The target is an apolipoprotein A1/A4/E domain protein from Halolamina.

Target sequence: MPCLNVYSDVMSTDVFERLDRGIDRVREEINEAIDASQQLSEELRTTVEESLEELDDRLETIRSQTEEQLDAAVADSQESGEEVRQEANDALDDLEDTVATLRERVEQMGEEARQDSIEAIDTLQAELDDLRERVNE

Starting binder sequence: SSEEIKAFFESIKQKAAAFLAEPKQQKKQNKGGKKEVNAAIKAEFKAFQAELKQELAEFLKNNSDSKSYSALIFYFELIMWALRKDVRRIIR

Structure prediction before any mutation:
Amino acid sequence: MPCLNVYSDVMSTDVFERLDRGIDRVREEINEAIDASQQLSEELRTTVEESLEELDDRLETIRSQTEEQLDAAVADSQESGEEVRQEANDALDDLEDTVATLRERVEQMGEEARQDSIEAIDTLQAELDDLRERVNE
Amino acid sequence: SSEEIKAFFESIKQKAAAFLAEPKQQKKQNKGGKKEVNAAIKAEFKAFQAELKQELAEFLKNNSDSKSYSALIFYFELIMWALRKDVRRIIR
Repeated sequence: MPCLNVYSDVMSTDVFERLDRGIDRVREEINEAIDASQQLSEELRTTVEESLEELDDRLETIRSQTEEQLDAAVADSQESGEEVRQEANDALDDLEDTVATLRERVEQMGEEARQDSIEAIDTLQAELDDLRERVNE
Repeated sequence: SSEEIKAFFESIKQKAAAFLAEPKQQKKQNKGGKKEVNAAIKAEFKAFQAELKQELAEFLKNNSDSKSYSALIFYFELIMWALRKDVRRIIR
């Protein structure tokens, strides 16, 4: 591995920070759309807020599971990559299902409000793809 | 070596846990001045994270066993993520 890239790799914005920003952006766009529209029901607002809370909870689960496995690998021996990857990928599958559910709820919104929210969700999905790449390295 | 990696990350975890004590005290003392206290806590966390990133970079440069490099950065990012969540709860 080239030593010249150590500081660049460490100083780049980490994937979890980008995920947190992505969730914040989705929350902001959806709340702005709901606040601007009198057609959106309180039921839709509640469903969207539940999905956003679920995203946060599933990310915490991924963090906790992955940290526990990396703790064990660092403490005991050389890494067993397959078991760590399987559990993390299962959690990522669940997280992507939650994002898909959120996308479905956003599609119930008006066309202009929907567009900005879907762009934020697409950005969030791209960050999830990056997280999956890190898990499977 | 495996022992150096264990010691480094135990040090990082201890520093992260110790970092939280001051923001917690500041929040209890200054409920009325939340915006300025929250901004100070955010700035302190940002500076703290940057300092730990430099420690990681030095550790990796001096201890780069190439197969562990990406995993060690990922592990560090997980620790910082947990700390960032705790900071967010303090300044909510």

All structures and binding effects here are model predictions, so experiments might show something different.

Trial 1. Are the binder swaps Ser66Pro/Trp81Leu expected to enhance affinity or reduce it?

Prediction: Reduce it greatly, so the starting design remains the running best. Binder Trp81, on helix 3, rests against target Phe16, Leu59 and Arg63 and hydrogen-bonds to Asp20, while loop residue Ser66 has no steady contact. Leucine is smaller and cannot make that bond, a plausible cause, though the variant cannot be placed reliably and the proline may also matter.

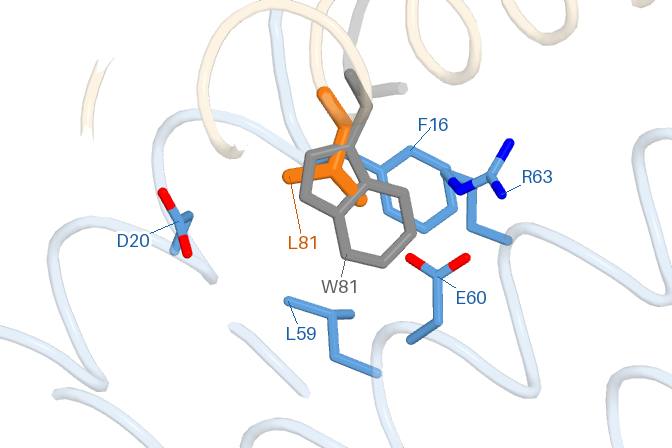
Trp81Leu beside target Phe16, Asp20, Leu59 and Arg63, with the old side chain gray, the new one orange and target residues blue. Only one of the repeated predictions is pictured each time, with dashes for its possible hydrogen bonds; some don't hold up in repeat predictions, and the text doesn't count them.

Trial 2. Does Phe74Asn/Glu77Arg/Arg84Gln weaken or strengthen binding to the target?

Prediction: Weakens it. On binder helix 3, Phe74 meets a largely nonpolar target patch including Phe16 and Leu131, Glu77 pairs with target Arg134, and Arg84 pairs with target Asp14 and Asp20. The variant's placement is uncertain, but losing the ring and both charge matches probably hurts.

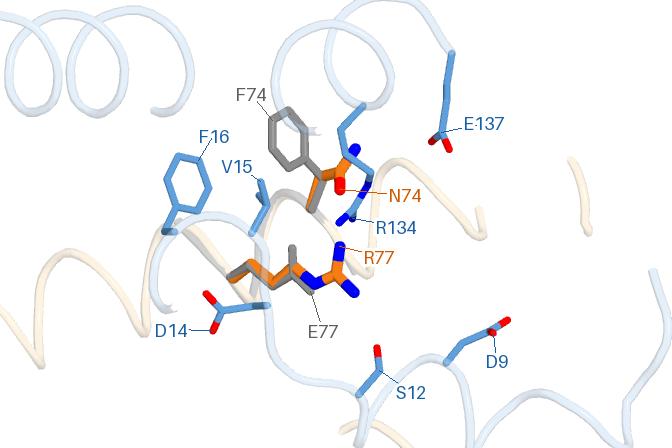
Phe74Asn/Glu77Arg, laid onto the earlier design's pose, near target Asp14, Phe16 and Arg134.

Trial 3. Could Tyr69Phe/Ala82Leu give the binder a tighter hold on the target?

Prediction: No, a looser hold. Binder Tyr69 touches target Val6 and hydrogen-bonds to Asp9, while binder Ala82 lies against target Arg63. Phenylalanine lacks the hydroxyl, and leucine might crowd the arginine, but there is no dependable pose to check either idea.

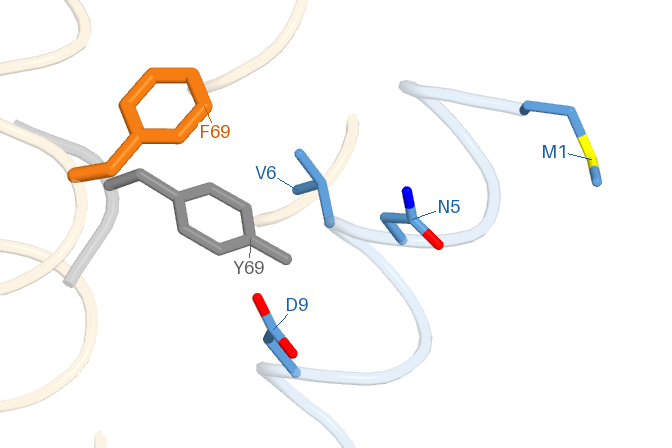
Tyr69Phe near target Val6 and Asp9.

Trial 4. In terms of binding, is Ile73Thr/Trp81Leu an improvement or a regression relative to the running best?

Prediction: A large regression. Binder Ile73 sits against target Asp9 and Val10, and threonine offers less nonpolar surface there. The Trp81 ring and its bond to target Asp20 are also removed. Either swap could contribute, and the new arrangement is unresolved.

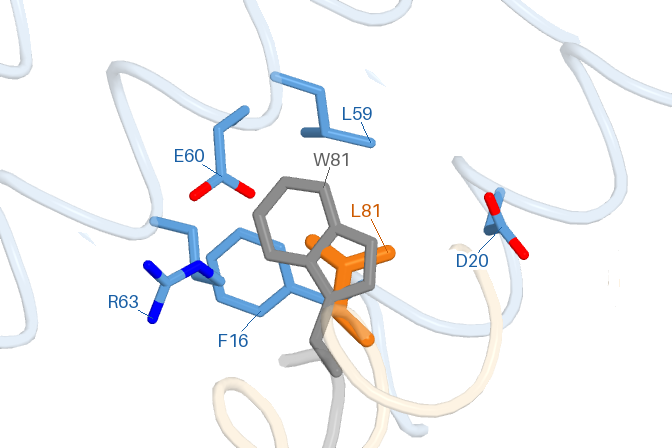
Trp81Leu among target Phe16, Asp20, Leu59 and Arg63.

Trial 5. Is the Ile73Met/Tyr75Arg variant worse at binding than the running best?

Prediction: Yes, worse. Binder Tyr75 covers target Leu70 and Val74 and hydrogen-bonds to Asp71. Arginine could pair with that aspartate but may suit its nonpolar neighbours poorly, while methionine changes the shape facing target Val10. With no reliable pose, the cause stays open.

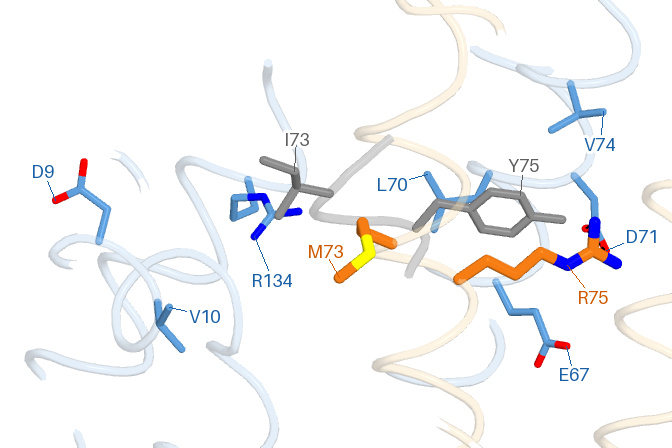
Ile73Met/Tyr75Arg near target Val10, Leu70, Asp71 and Val74.

Trial 6. Does Ala16Arg/Ala71Phe/Ala82Gly favour binding or disfavour it?

Prediction: Favours it strongly, and all three swaps enter the running best. Binder Ala16 and Ala71 have no steady contacts, but their replacements do. Arg16, on helix 1, forms a salt bridge with target Glu67, although it also nears the positive Arg63. Phe71, on helix 3, covers target Leu70, Ala73 and Val74. Gly82 largely gives up alanine's contact with target Arg63. The added charge pair and nonpolar packing are plausible causes, though neither is tested alone.

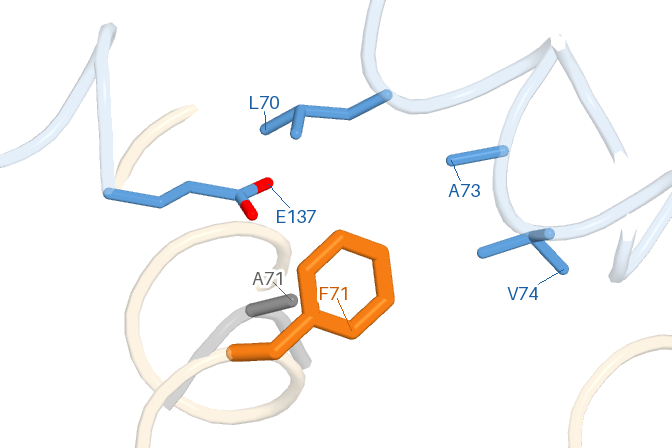
Ala71Phe beside target Leu70, Ala73 and Val74.

Trial 7. Is Phe71Met/Phe74Leu expected to be affinity-enhancing or affinity-reducing?

Prediction: Expected to be reducing. Binder Met71 keeps target Leu70 but loses Ala73 and Val74. Binder Leu74 keeps target Phe16, Leu70 and Arg134, trading Leu131 for Thr66. Both replacements are hydrophobic, which suggests that the breadth of a ring matters at one or both positions.

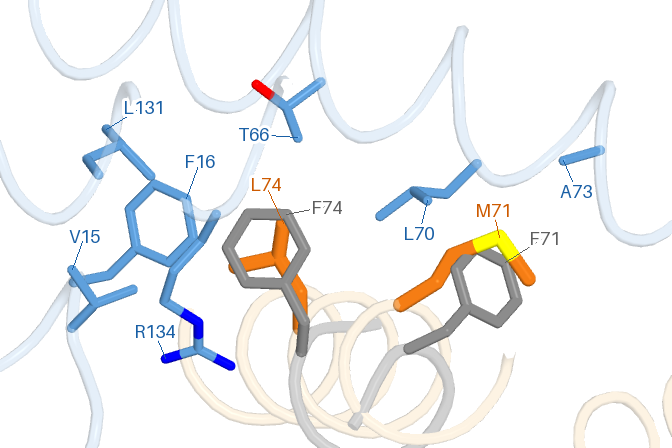
Phe71Met/Phe74Leu near target Phe16, Leu70, Ala73 and Leu131.

Trial 8. Does Tyr69Arg/Trp81Leu/Arg89Lys weaken or strengthen binding?

Prediction: Weakens it. Binder Arg69 stays against target Val6 but loses tyrosine's hydrogen bond to Asp9. Leu81 still touches target Phe16, Leu59 and Arg63, yet meets Asp20 without bonding to it. Lys89 gives up only a glancing contact with target Glu60, so the lost hydrogen bonds seem the likelier explanation.

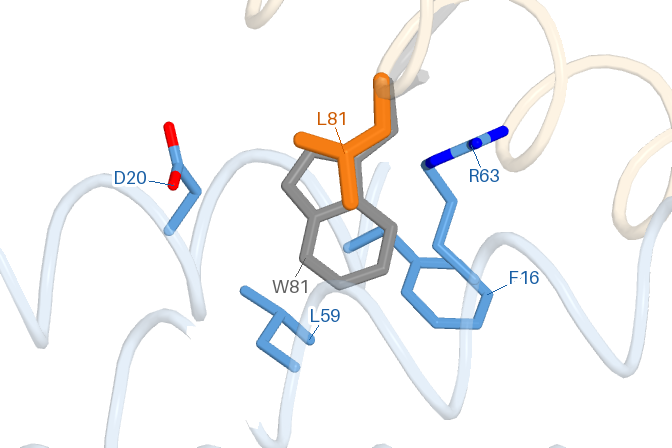
Trp81Leu with target Phe16, Asp20, Leu59 and Arg63.

Trial 9. Could Tyr69Met/Leu78Asn/Trp81Lys tighten the binder's hold?

Prediction: No, the hold stays similar, and the swaps are not kept. Binder Lys81 lies along target Phe16, Leu59 and Arg63 as tryptophan does, and forms a salt bridge with Asp20. Asn78 occupies leucine's site on helix 3 and adds hydrogen bonds to target Arg63 and Thr66. These polar contacts may offset the missing tryptophan ring, Met69's faint contact with target Val6 and Asp9, and the loss of binder Arg16's salt bridge.

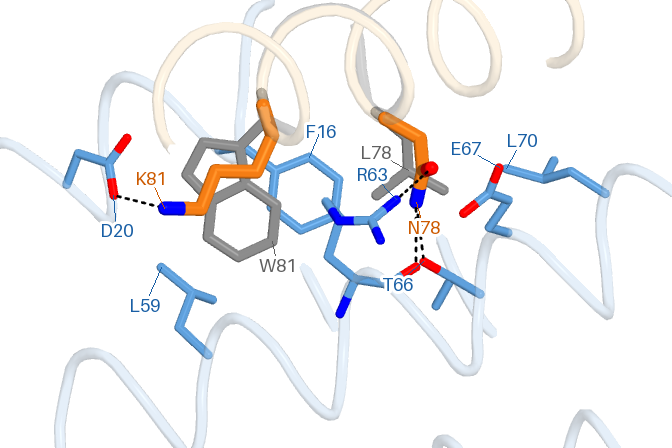
Leu78Asn/Trp81Lys near target Phe16, Asp20, Arg63 and Thr66.

Trial 10. For binding, is Phe45Met/Lys85Leu an improvement or a regression?

Prediction: A large improvement, and both swaps join the running best. On binder helix 3, Lys85 touches target Leu59, whereas Leu85 touches both Leu59 and Arg63. Leucine probably suits the nonpolar neighbour better and removes a positive charge near the arginine. Binder position 45, on helix 2, has no steady contact before or after, though an indirect contribution remains possible.

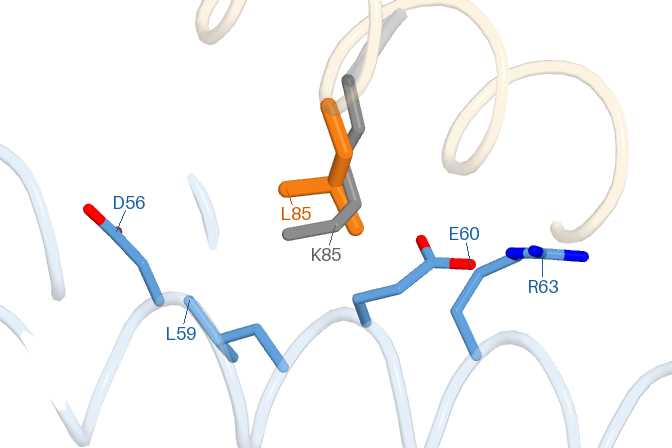
Lys85Leu beside target Asp56, Leu59, Glu60 and Arg63.

Trial 11. Is the Arg16Glu/Leu78Phe variant worse at binding than the running best?

Prediction: Yes, worse. Binder Glu16 loses the salt bridge to target Glu67 and finds no steady partner. Phe78 meets the same target residues as leucine: Phe16, Arg63, Thr66, Glu67 and Leu70. The charge reversal may be responsible, although the bulkier ring could also fit less comfortably.

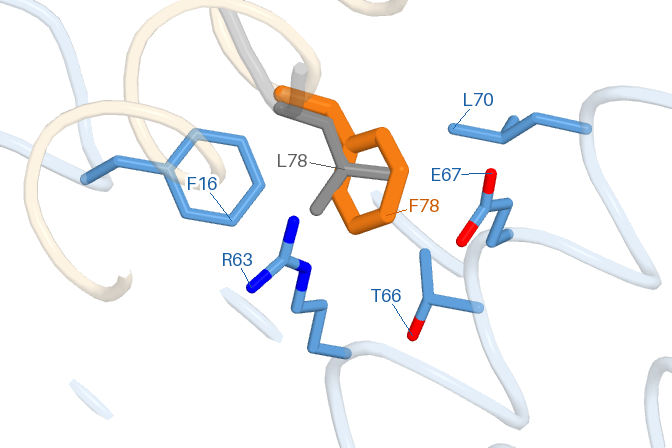
Leu78Phe among target Phe16, Arg63, Thr66, Glu67 and Leu70.

Trial 12. Does Ser68Thr/Tyr75Phe/Trp81Leu favour binding or disfavour it?

Prediction: Disfavours it strongly. In the running best, binder Trp81 also reaches target Leu19 and Ile62. Leucine loses both, along with the bond to Asp20. Phe75 keeps target Leu70 and Val74 but cannot hydrogen-bond to Asp71, and binder loop position 68 stays off the interface. Reduced packing and lost polar contacts probably add up.

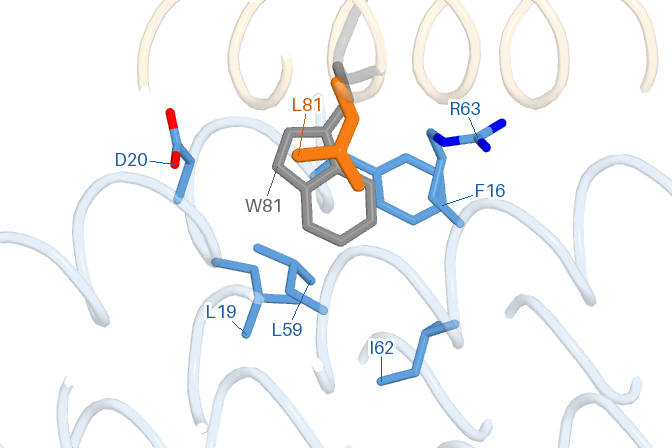
Trp81Leu near target Phe16, Leu19, Asp20 and Ile62.

Trial 13. Is Ser68Thr/Asp86Gln expected to enhance or reduce affinity?

Prediction: Expected to do neither, so the running best stands. Binder Asp86, on helix 3, sits near the like charge of target Glu60, which neutral Gln86 merely brushes. Thr68 makes no steady contact. Binder Arg89 gains a salt bridge with target Asp57, but these apparently helpful changes bring no clear predicted benefit.

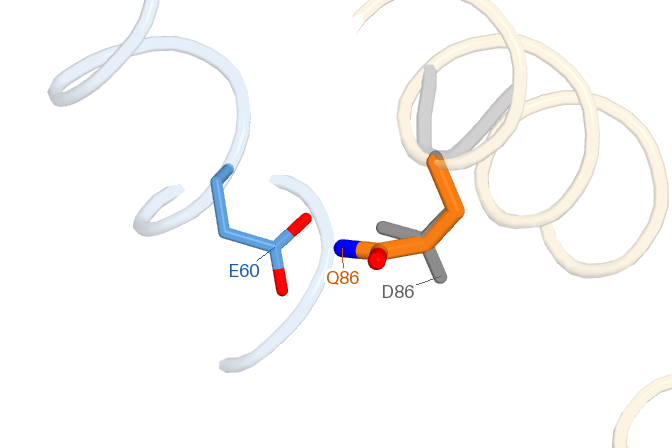
Asp86Gln beside target Glu60.

Trial 14. Does Tyr75Phe/Trp81Tyr weaken or strengthen binding to the target?

Prediction: Weakens it greatly. Binder Tyr81 touches target Phe16, Asp20 and Arg63 but loses Leu19, Leu59, Ile62 and the hydrogen bond to Asp20. Phe75 keeps tyrosine's packing without its bond to target Asp71, and binder Leu85 loses target Leu59. An aromatic ring at position 81 seems insufficient without tryptophan's shape and well-placed hydrogen-bond donor.

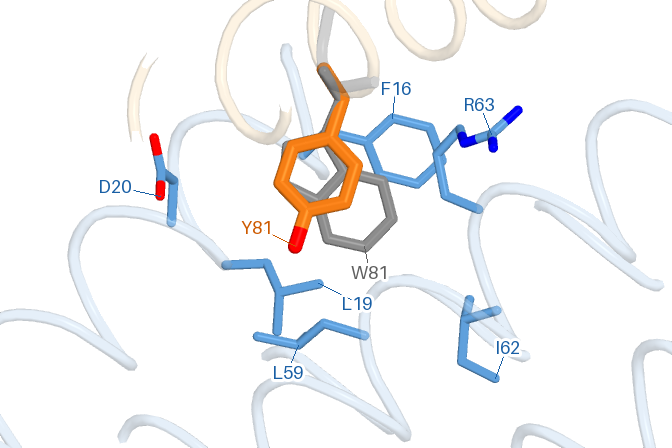
Trp81Tyr among target Phe16, Leu19, Asp20, Leu59 and Ile62.

Trial 15. Could Tyr75Phe/Trp81Leu give the binder a tighter hold?

Prediction: No, a much looser one. The hydrogen bonds to target Asp71 and Asp20 disappear, and binder Leu81 falls short of target Leu19 and Ile62. This repeats trial 12 without Ser68Thr, so the predicted loss does not require the loop swap.

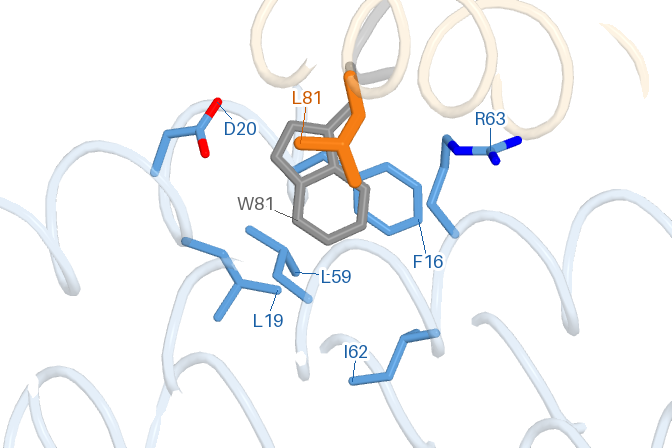
Trp81Leu beside target Leu19, Asp20, Ile62 and Arg63.

Trial 16. In terms of binding, is Ser68Thr/Tyr75Phe/Arg89Lys an improvement or a regression?

Prediction: Neither; it performs on par and is not carried forward. Binder Phe75 loses the hydrogen bond but still lies against target Leu70, Asp71 and Val74, adding Glu67. Lys89 sheds faint contacts with target Asp56 and Glu60, and Thr68 has no steady partner. The tyrosine hydroxyl looks dispensable here, pointing to position 81 as the main cause in trials 12, 14 and 15.

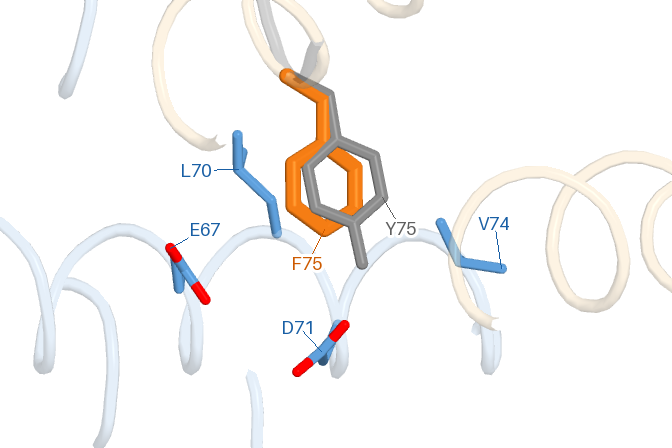
Tyr75Phe near target Glu67, Leu70, Asp71 and Val74.

Trial 17. Is the Lys31Ala/Ser68Thr/Trp81Leu variant worse at binding than the running best?

Prediction: Yes, worse. Binder loop positions 31 and 68 have no steady contacts before or after, while Leu81 again loses target Leu19, Ile62 and the Asp20 bond, making it the likely cause. The predicted drop is smaller than in trials 12 and 15, so the hydroxyl of binder Tyr75 may matter more once tryptophan is gone.

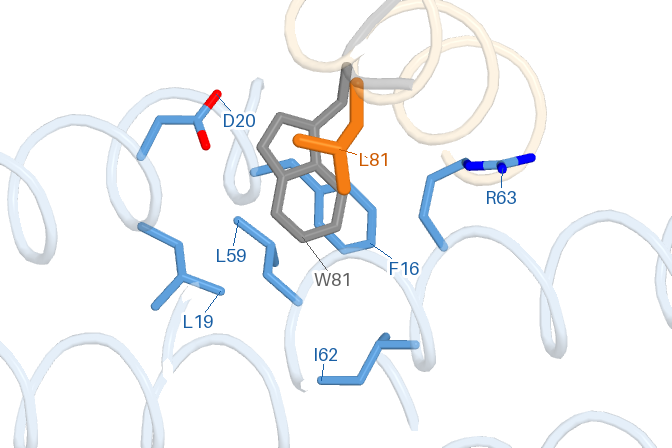
Trp81Leu with target Phe16, Leu19, Asp20 and Ile62.

The overall best is the design from trial 10, carrying Ala16Arg/Phe45Met/Ala71Phe/Ala82Gly/Lys85Leu. It is predicted to bind far better than the starting design, with a confidently modelled interface.

Final binder sequence: SSEEIKAFFESIKQKRAAFLAEPKQQKKQNKGGKKEVNAAIKAEMKAFQAELKQELAEFLKNNSDSKSYSFLIFYFELIMWGLRLDVRRIIR

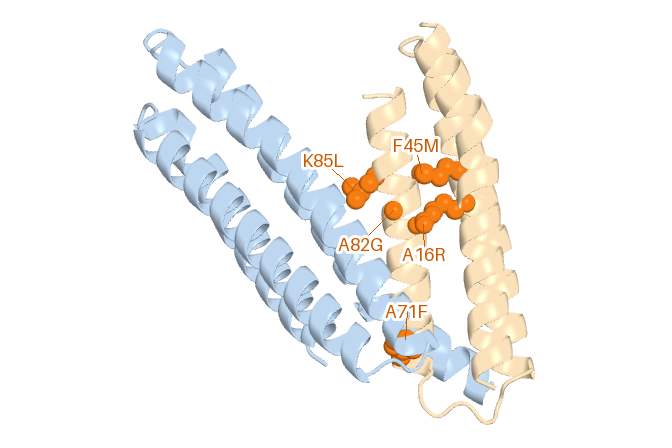
The whole final complex, with the target pale blue, the binder pale orange and side chains that differ from the start as orange spheres.

The predictions favour a binder whose helix 3 lays nonpolar side chains along the target's helices and supplies partners for nearby acidic residues. Binder position 81 has the most evidence: tryptophan spans target Phe16, Leu19, Leu59, Ile62 and Arg63 while bonding to Asp20. Lysine, which also pairs with that aspartate, is tolerated alongside Tyr69Met/Leu78Asn.

Aromatic rings are favoured at binder positions 71 and 75, over target Leu70 and Val74, and at binder position 74, beside target Phe16. Leucine suits binder positions 78 and 85, near target Arg63, with a small residue between them at 82. Binder Lys13, Arg16, Arg84 and Arg88 provide positive charges for target Asp71, Glu67, Asp20 and Asp24, respectively. These preferences come from grouped swaps, and for positions 13 and 88 from modelled contacts alone.

Above all, the predictions argue against leucine or tyrosine at binder position 81. They also disfavour combinations that strip the rings from 71, 74 or 75, add bulk at 78 or 82, or remove the positive charge at 16 or 84.